Mutants of a minibinder against a CARD domain-containing protein

The target was a CARD domain-containing protein from Aquarana catesbeiana.

Target sequence: MKRHQKRDVHHGDIKRLCQQMHAYSDSSVRMIYEYYKDDLMNILGNIDTHALLSQLSEKNVLNAENYLSFANKCESDDLPAKLYQDILKLGREAVIGFWEFLCALQKVHPNPNLLAVLDEINHTGNTILY

Starting binder sequence: PSEEELERIYEERARILREIYRGFKDDPEVQEKVFLYGLLNTAARRGLKQFEEEFRELEEFIEEMLRKARERRRRRRQ

Computed backbone of the complex, before any changes:
Amino acid sequence: MKRHQKRDVHHGDIKRLCQQMHAYSDSSVRMIYEYYKDDLMNILGNIDTHALLSQLSEKNVLNAENYLSFANKCESDDLPAKLYQDILKLGREAVIGFWEFLCALQKVHPNPNLLAVLDEINHTGNTILY
Amino acid sequence: PSEEELERIYEERARILREIYRGFKDDPEVQEKVFLYGLLNTAARRGLKQFEEEFRELEEFIEEMLRKARERRRRRRQ
Repeated sequence: MKRHQKRDVHHGDIKRLCQQMHAYSDSSVRMIYEYYKDDLMNILGNIDTHALLSQLSEKNVLNAENYLSFANKCESDDLPAKLYQDILKLGREAVIGFWEFLCALQKVHPNPNLLAVLDEINHTGNTILY
Repeated sequence: PSEEELERIYEERARILREIYRGFKDDPEVQEKVFLYGLLNTAARRGLKQFEEEFRELEEFIEEMLRKARERRRRRRQ
């Protein structure tokens, strides 16, 4: 499996946070997710949900039943809020997988709201490390 | 508070968090909680009311770790 991309890994970026969150408590993972609720719901309204669901399925955080249930809810007016809550209900691995998806997405389809979230996370990490 | 006062407050907080982090570089729990505190204690403070108990516990942890980090630094100087 290939994990390459760019040699320049920015300190405090979302990918580094995702790696660290695997060791965090469930409470901390949940608090970070809920801290960014409004930003994540806005982002969910502007992404390819099939791509998100496919990636979560590849990480084994969705079973086939959950995948089909989410996929059949396409084009709902409340889809962002429903996906936000459903990802949280699936647990920490789905939450972390969503953050990993967003990191990859920003490289292909930059989103200003996601950039603001990533900048805040990077600033916090850089402030502490230096 | 003015913009200048807010910047001073955030800089002081950043210095405190770095002091704790450097004092406990090999402790994953300290690293987790220092980062979480730095992130959640921004001016935005979105949704923090739902985490009032958790945030209070986190503040107490940070204060204790600061005390311990300063004690460790004093011992190393001896």

All structures and binding outcomes here are computational predictions, and none has been measured.

1. The first mutant changed the binder's Leu36 to Ile and Arg46 to Gln, both in helix 2. Leu36 had rested against target Ser28, Met31 and Ile32, while Arg46 had touched target Tyr35 and formed salt bridges with Asp39 and Glu120. Predicted binding was essentially unchanged, so the starting design remained the running best. Ile36 lost touch with target Met31 and Gln46 made no lasting contact, suggesting that the salt bridges were dispensable.

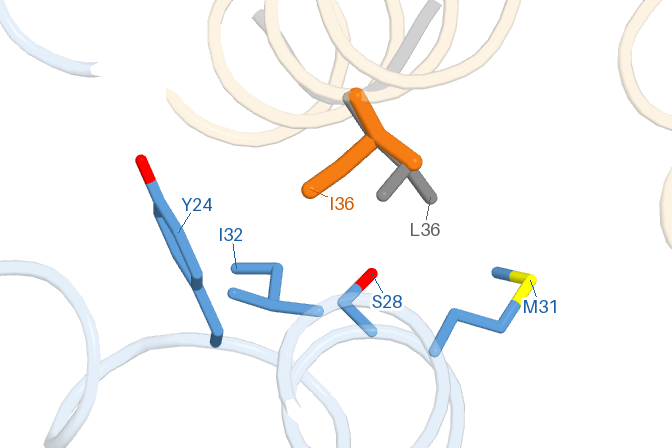
Leu36 to Ile beside target Tyr24, Ser28, Met31 and Ile32, with the old side chain gray, the new one orange and target residues blue. Dashes in these pictures mark polar contacts in a single prediction; a bond that most other predictions lack is treated as absent in the text.

2. Next came Lys25 to Arg, in a binder loop clear of the target, and Leu40 to Gly, at a helix 2 position that had leaned on target Tyr35. The pair came out behind in the prediction. Neither new residue held a target contact. Glycine was the likelier cause, since it removes a hydrophobic side chain and tends to loosen a helix.

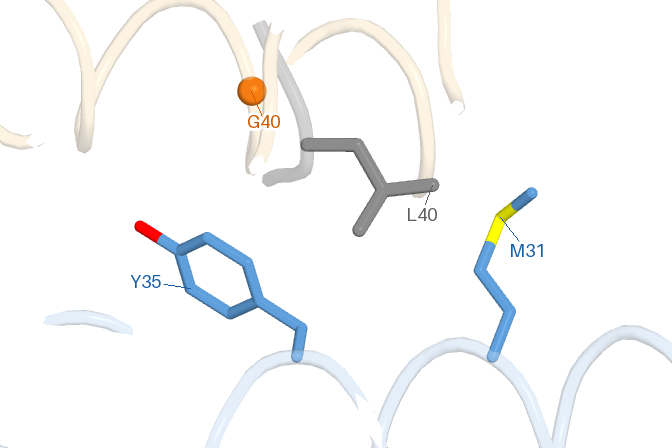
Leu40 to Gly, with target Met31 and Tyr35.

3. This mutant combined Glu29 to Asp with Gln50 to Phe. Glu29, in helix 2, had no stable partner, and Gln50, in a loop, only grazed target Glu34. The calculation disfavored it. The new residues were no more engaged, but the binder shifted, and its Arg18 and Tyr21 left target Ile128. The local contacts did not explain that movement.

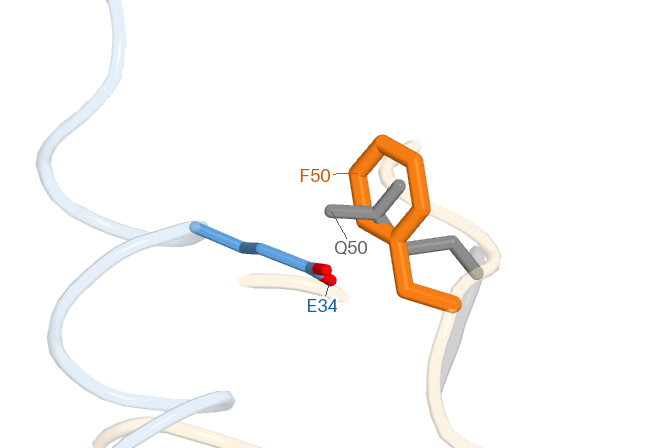
Gln50 to Phe, with target Glu34.

4. The binder's Leu17, in helix 1 and just brushing target Ile128, became Tyr, and Arg46, the partner of target Asp39 and Glu120, became Met. The result was a predicted loss. Tyr17 lay against target Thr127 and Ile128, Met46 found no partner, and the binder moved, pulling its Arg18 off Ile128 and the backbone of Thr127. Since mutant 1 had tolerated losing Arg46, crowding by the tyrosine was plausible, though not isolated.

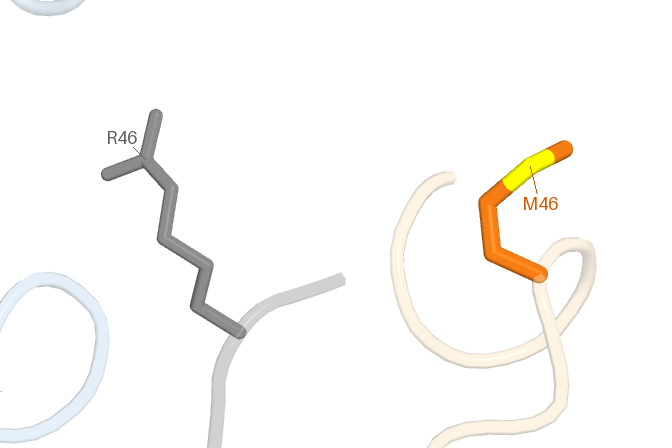
Arg46 to Met, with the old binder laid onto the new pose and no target residue near enough to draw.

5. Leu39 to Ala and Arg45 to Tyr both fell in helix 2. Leu39 had nestled among target Ile32, Tyr36, Ile121 and Thr124, whereas Arg45 barely reached target Tyr35. The mutant ranked far worse, and no reliable binding arrangement emerged. Alanine probably left a hydrophobic hollow unfilled, although the tyrosine may have contributed.

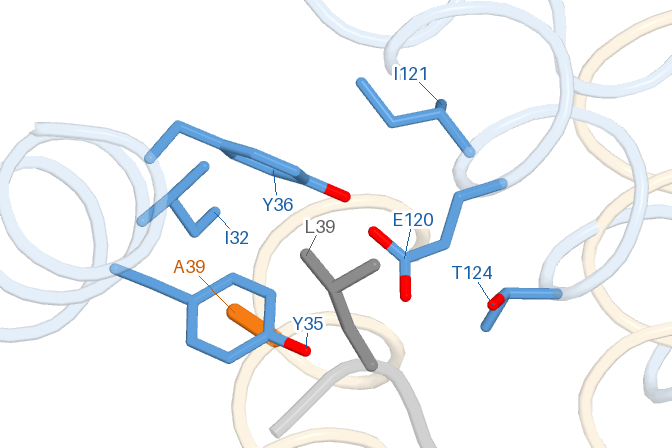
Leu39 to Ala, laid onto the earlier design's pose, with target Ile32, Tyr35, Tyr36, Glu120, Ile121 and Thr124.

6. A single replacement, Tyr21 to Ala, removed a helix 1 ring that had pressed on target Ile128 and Leu129. It was predicted to improve binding, and the mutant became the running best. Ala21 only skimmed those residues, but the binder's Leu17 now settled on target Ile128. The ring may have been too bulky to let helix 1 sit comfortably.

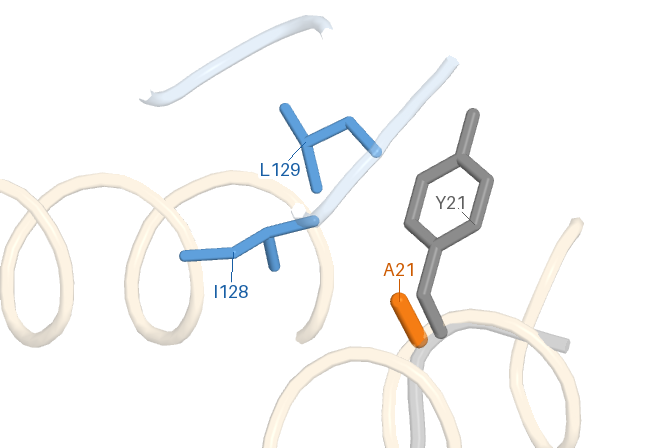
Tyr21 to Ala, with target Ile128 and Leu129.

7. Phe35 to Ile altered a helix 2 residue that, in the running best, lay against target Leu17, Tyr24, Thr124, Gly125 and Leu129. A large predicted loss followed, with no trustworthy placement of the binder. Isoleucine is hydrophobic too, so shape probably mattered: a flat ring can reach across the space beside a glycine, where a shorter, branched side chain may not.

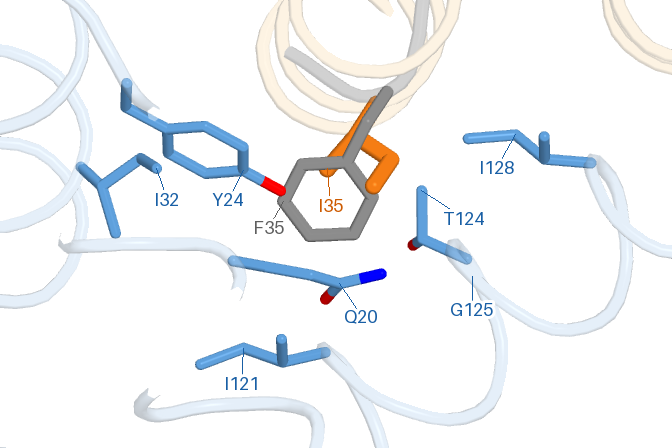
Phe35 to Ile, with target residues including Tyr24, Ile121, Thr124 and Gly125.

8. Phe35 to Asn changed the same ring beside target Gly125, this time with Tyr10 to Phe at a helix 1 position lacking steady contact. The calculation strongly disfavored the mutant and again found no dependable arrangement. Small, polar asparagine seemed a poor fit for this largely nonpolar site, and mutant 7 had shown that replacing Phe35 alone could give such a result.

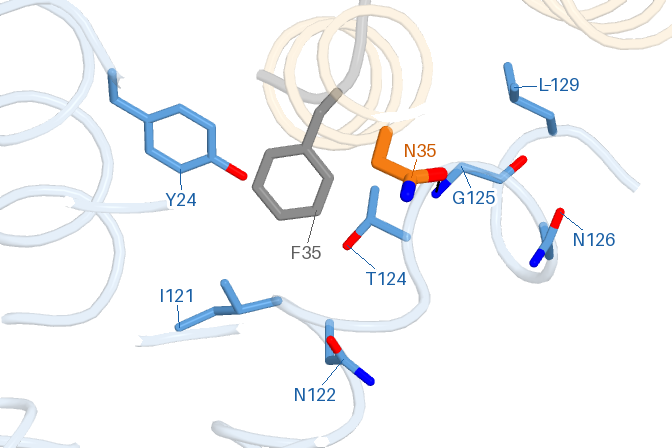
Phe35 to Asn, with target residues including Tyr24, Thr124, Gly125 and Leu129.

9. Lys25 to Glu and Gln31 to Ser changed a loop residue and a helix 2 residue that had both lightly touched target Leu129. The mutant ranked level with the running best and was not kept. Ser31 still grazed that leucine, while Glu25 drew away. Both positions were probably too peripheral for their charge or length to matter much.

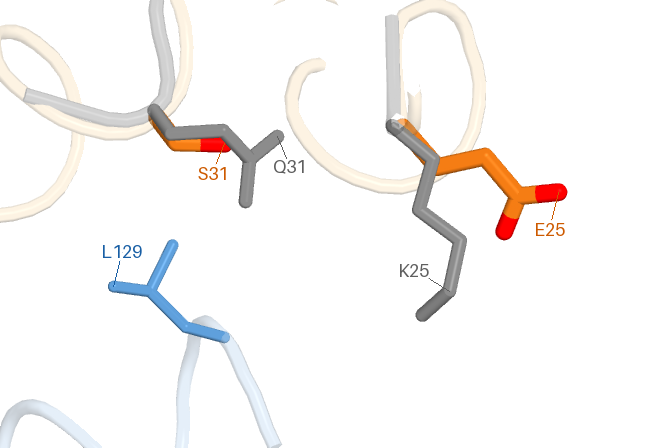
Gln31 to Ser and Lys25 to Glu, with target Leu129.

10. Val34 to Ala and Leu36 to Val shortened side chains in helix 2. Val34 had been in faint contact with target Ile128 and Leu129, and Leu36 had covered target Ser28, Met31 and Ile32. The mutant came out ahead in the prediction and took over as the running best. Ala34 stayed marginal, while Val36 kept the leucine's partners and added target Tyr35. The binder's Ala21 also met target Ile128, and its Thr42 hydrogen-bonded to target Thr124. Less bulk may have allowed closer seating, but neither replacement could be credited alone.

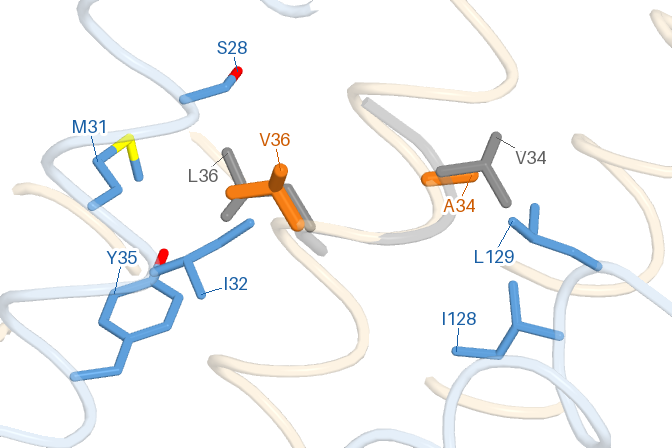
Leu36 to Val and Val34 to Ala, with target Ser28, Met31, Ile32, Tyr35, Ile128 and Leu129.

11. Phe51 to Met replaced a binder loop residue that rested on target Tyr35. This was predicted to impair binding. Met51 still touched the tyrosine, so no lost contact explained the result. A rigid aromatic ring may simply have matched it better than a flexible chain.

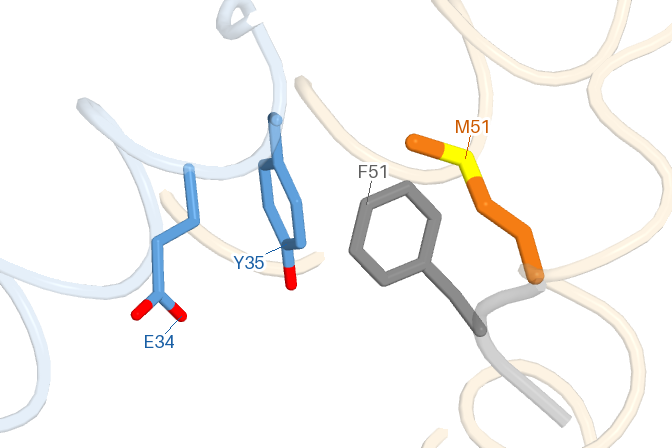
Phe51 to Met, with target Glu34 and Tyr35.

12. Arg18 to Phe, in helix 1, was paired with Lys25 to Gly. Arg18 had lain along target Ile128, and Lys25 had no steady partner. The mutant fell far behind in the prediction. Phe18 barely reached target Tyr130, Gly25 made no contact, and the binder's Phe35 lost target Tyr24 and Leu129. The ring apparently could not stand in for arginine's long chain, though glycine may also have loosened the loop.

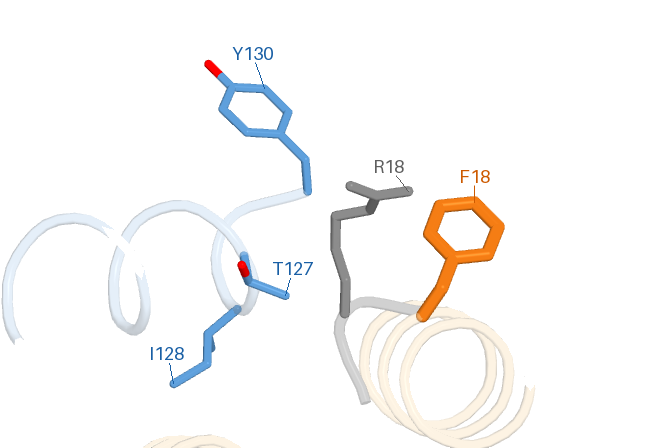
Arg18 to Phe, with target Thr127, Ile128 and Tyr130.

13. Gly38 to Leu and Leu40 to Pro both lay in helix 2, where Gly38 had skimmed target Thr124 and Ile128 and Leu40 had touched target Tyr35. The predicted loss was large. Leu38 pressed on target Thr124 and Pro40 on Met31, while the binder's Leu17 and Arg18 lost target Ile128. Proline probably distorted the helix, and leucine may have crowded a tight gap.

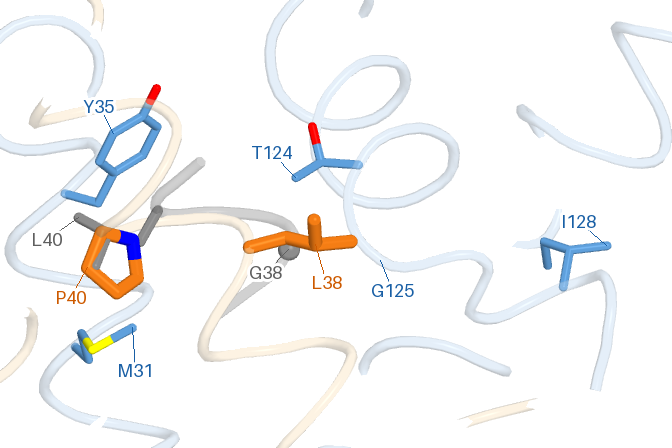
Gly38 to Leu and Leu40 to Pro, with target Met31, Tyr35, Thr124, Gly125 and Ile128.

14. Gly38 to Leu, next to target Thr124 and Ile128, was now combined with Arg46 to Lys, at the position bridging to target Asp39 and Glu120. The mutant ranked worse. Lys46 kept the bridge to target Glu120 and hydrogen-bonded to Tyr35. Leu38 met target Thr124 and Ile128, but as in mutant 13 the binder's Leu17 left Ile128 and its Phe35 left Leu129. That repetition pointed to the leucine acting as a wedge.

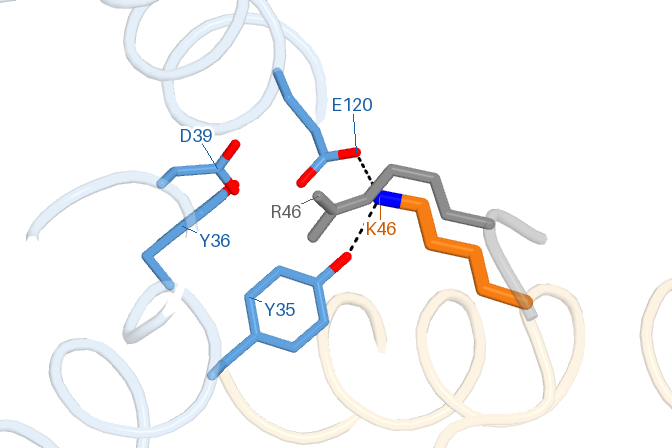
Arg46 to Lys, with target Tyr35, Tyr36, Asp39 and Glu120.

15. Leu48 to Tyr changed a loop residue that had only brushed target Tyr35. The calculation disfavored it. Tyr48 barely reached target Asp38, while the binder's Leu17, Val36 and Leu39 lost target Ile128, Tyr35 and Ile121, respectively. The ring seemed to disturb packing elsewhere while adding little of its own.

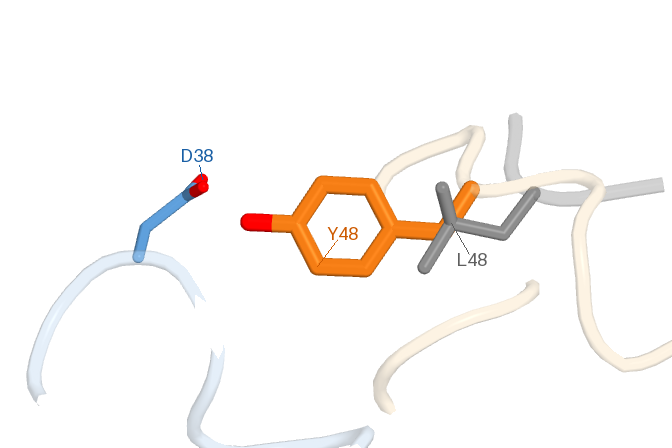
Leu48 to Tyr, with the old binder laid onto the new pose and target Asp38 drawn.

16. Lys25 to Leu accompanied Arg46 to His. Lys25 had been free of the target, and Arg46 had paired with target Asp39 and Glu120. The prediction hardly moved, and the running best stayed. Leu25 remained unengaged, and His46 hydrogen-bonded to target Glu120. As in mutant 1, salt bridges here appeared optional.

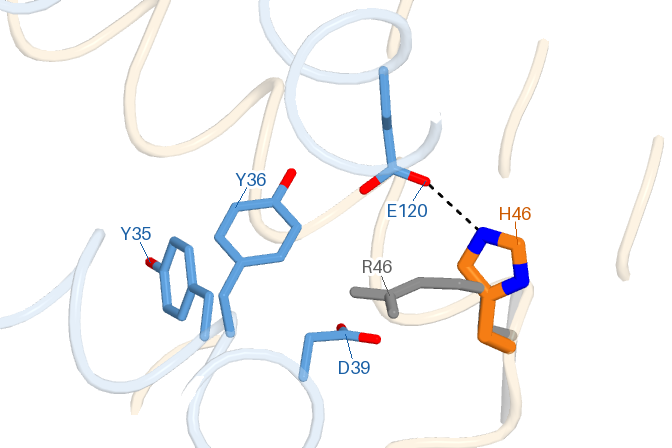
Arg46 to His, with target Tyr35, Tyr36, Asp39 and Glu120.

17. Thr42 to Ser was made together with Leu48 to Arg. Thr42, in helix 2, had touched target Glu120 and hydrogen-bonded to Thr124, while Leu48 grazed target Tyr35. A predicted gain made this the running best. Ser42 preserved both interactions, and Arg48 had no steady partner. However, the binder's Lys49 formed a salt bridge with target Asp38, and its Ala43 reached target Tyr36. Added positive charge near an acidic patch may have helped, as may the smaller serine.

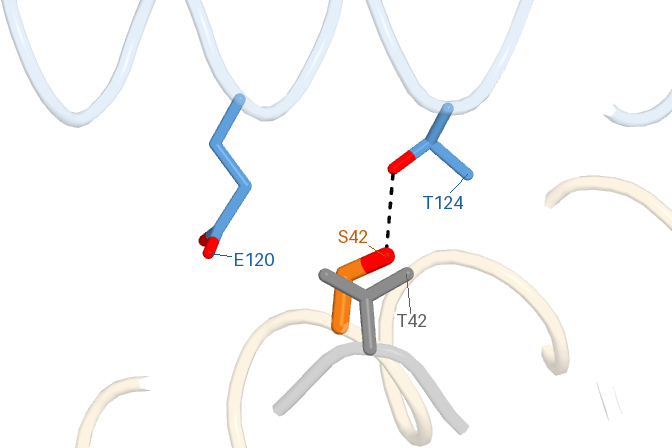
Thr42 to Ser, with target Glu120 and Thr124.

Mutant 17 was the overall best, carrying Tyr21 to Ala, Val34 to Ala, Leu36 to Val, Thr42 to Ser and Leu48 to Arg. It ranked far better than the start, with a confidently predicted interface.

Final binder sequence: PSEEELERIYEERARILREIARGFKDDPEVQEKAFVYGLLNSAARRGRKQFEEEFRELEEFIEEMLRKARERRRRRRQ

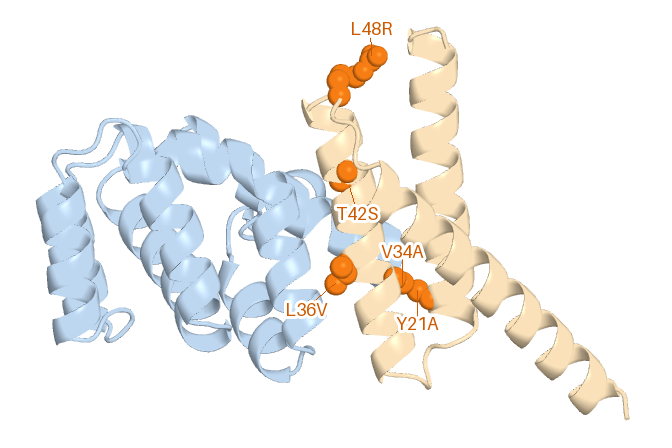
The final complex, with the target pale blue, the binder pale orange and side chains that differ from the start as orange spheres.

The predictions favored a hydrophobic face on binder helix 2, with an aromatic ring at 35 beside target Tyr24 and Gly125, and a leucine at 39 among target Ile32, Tyr35, Ile121 and Thr124. The binder's Leu40 and Phe51 covered target Tyr35, while its Leu17 and Arg18 held target Ile128. The evidence was clearest for Phe35 and Phe51, which were each replaced alone.

Around these anchors, the calculation favored compact binder residues: alanine at 21 and 34, valine at 36, glycine at 38 and serine at 42, although only Ala21 was tested alone. At the polar rim, the binder's Glu32, never varied, hydrogen-bonded to target Ser25 and Ser28, and a basic loop near target Asp38 was part of the best design. Binder positions 25 and 46 accepted varied side chains. The predictions argued against shrinking the anchors, putting glycine or proline at binder position 40, and placing bulky rings at 21 or 48 or a leucine at 38.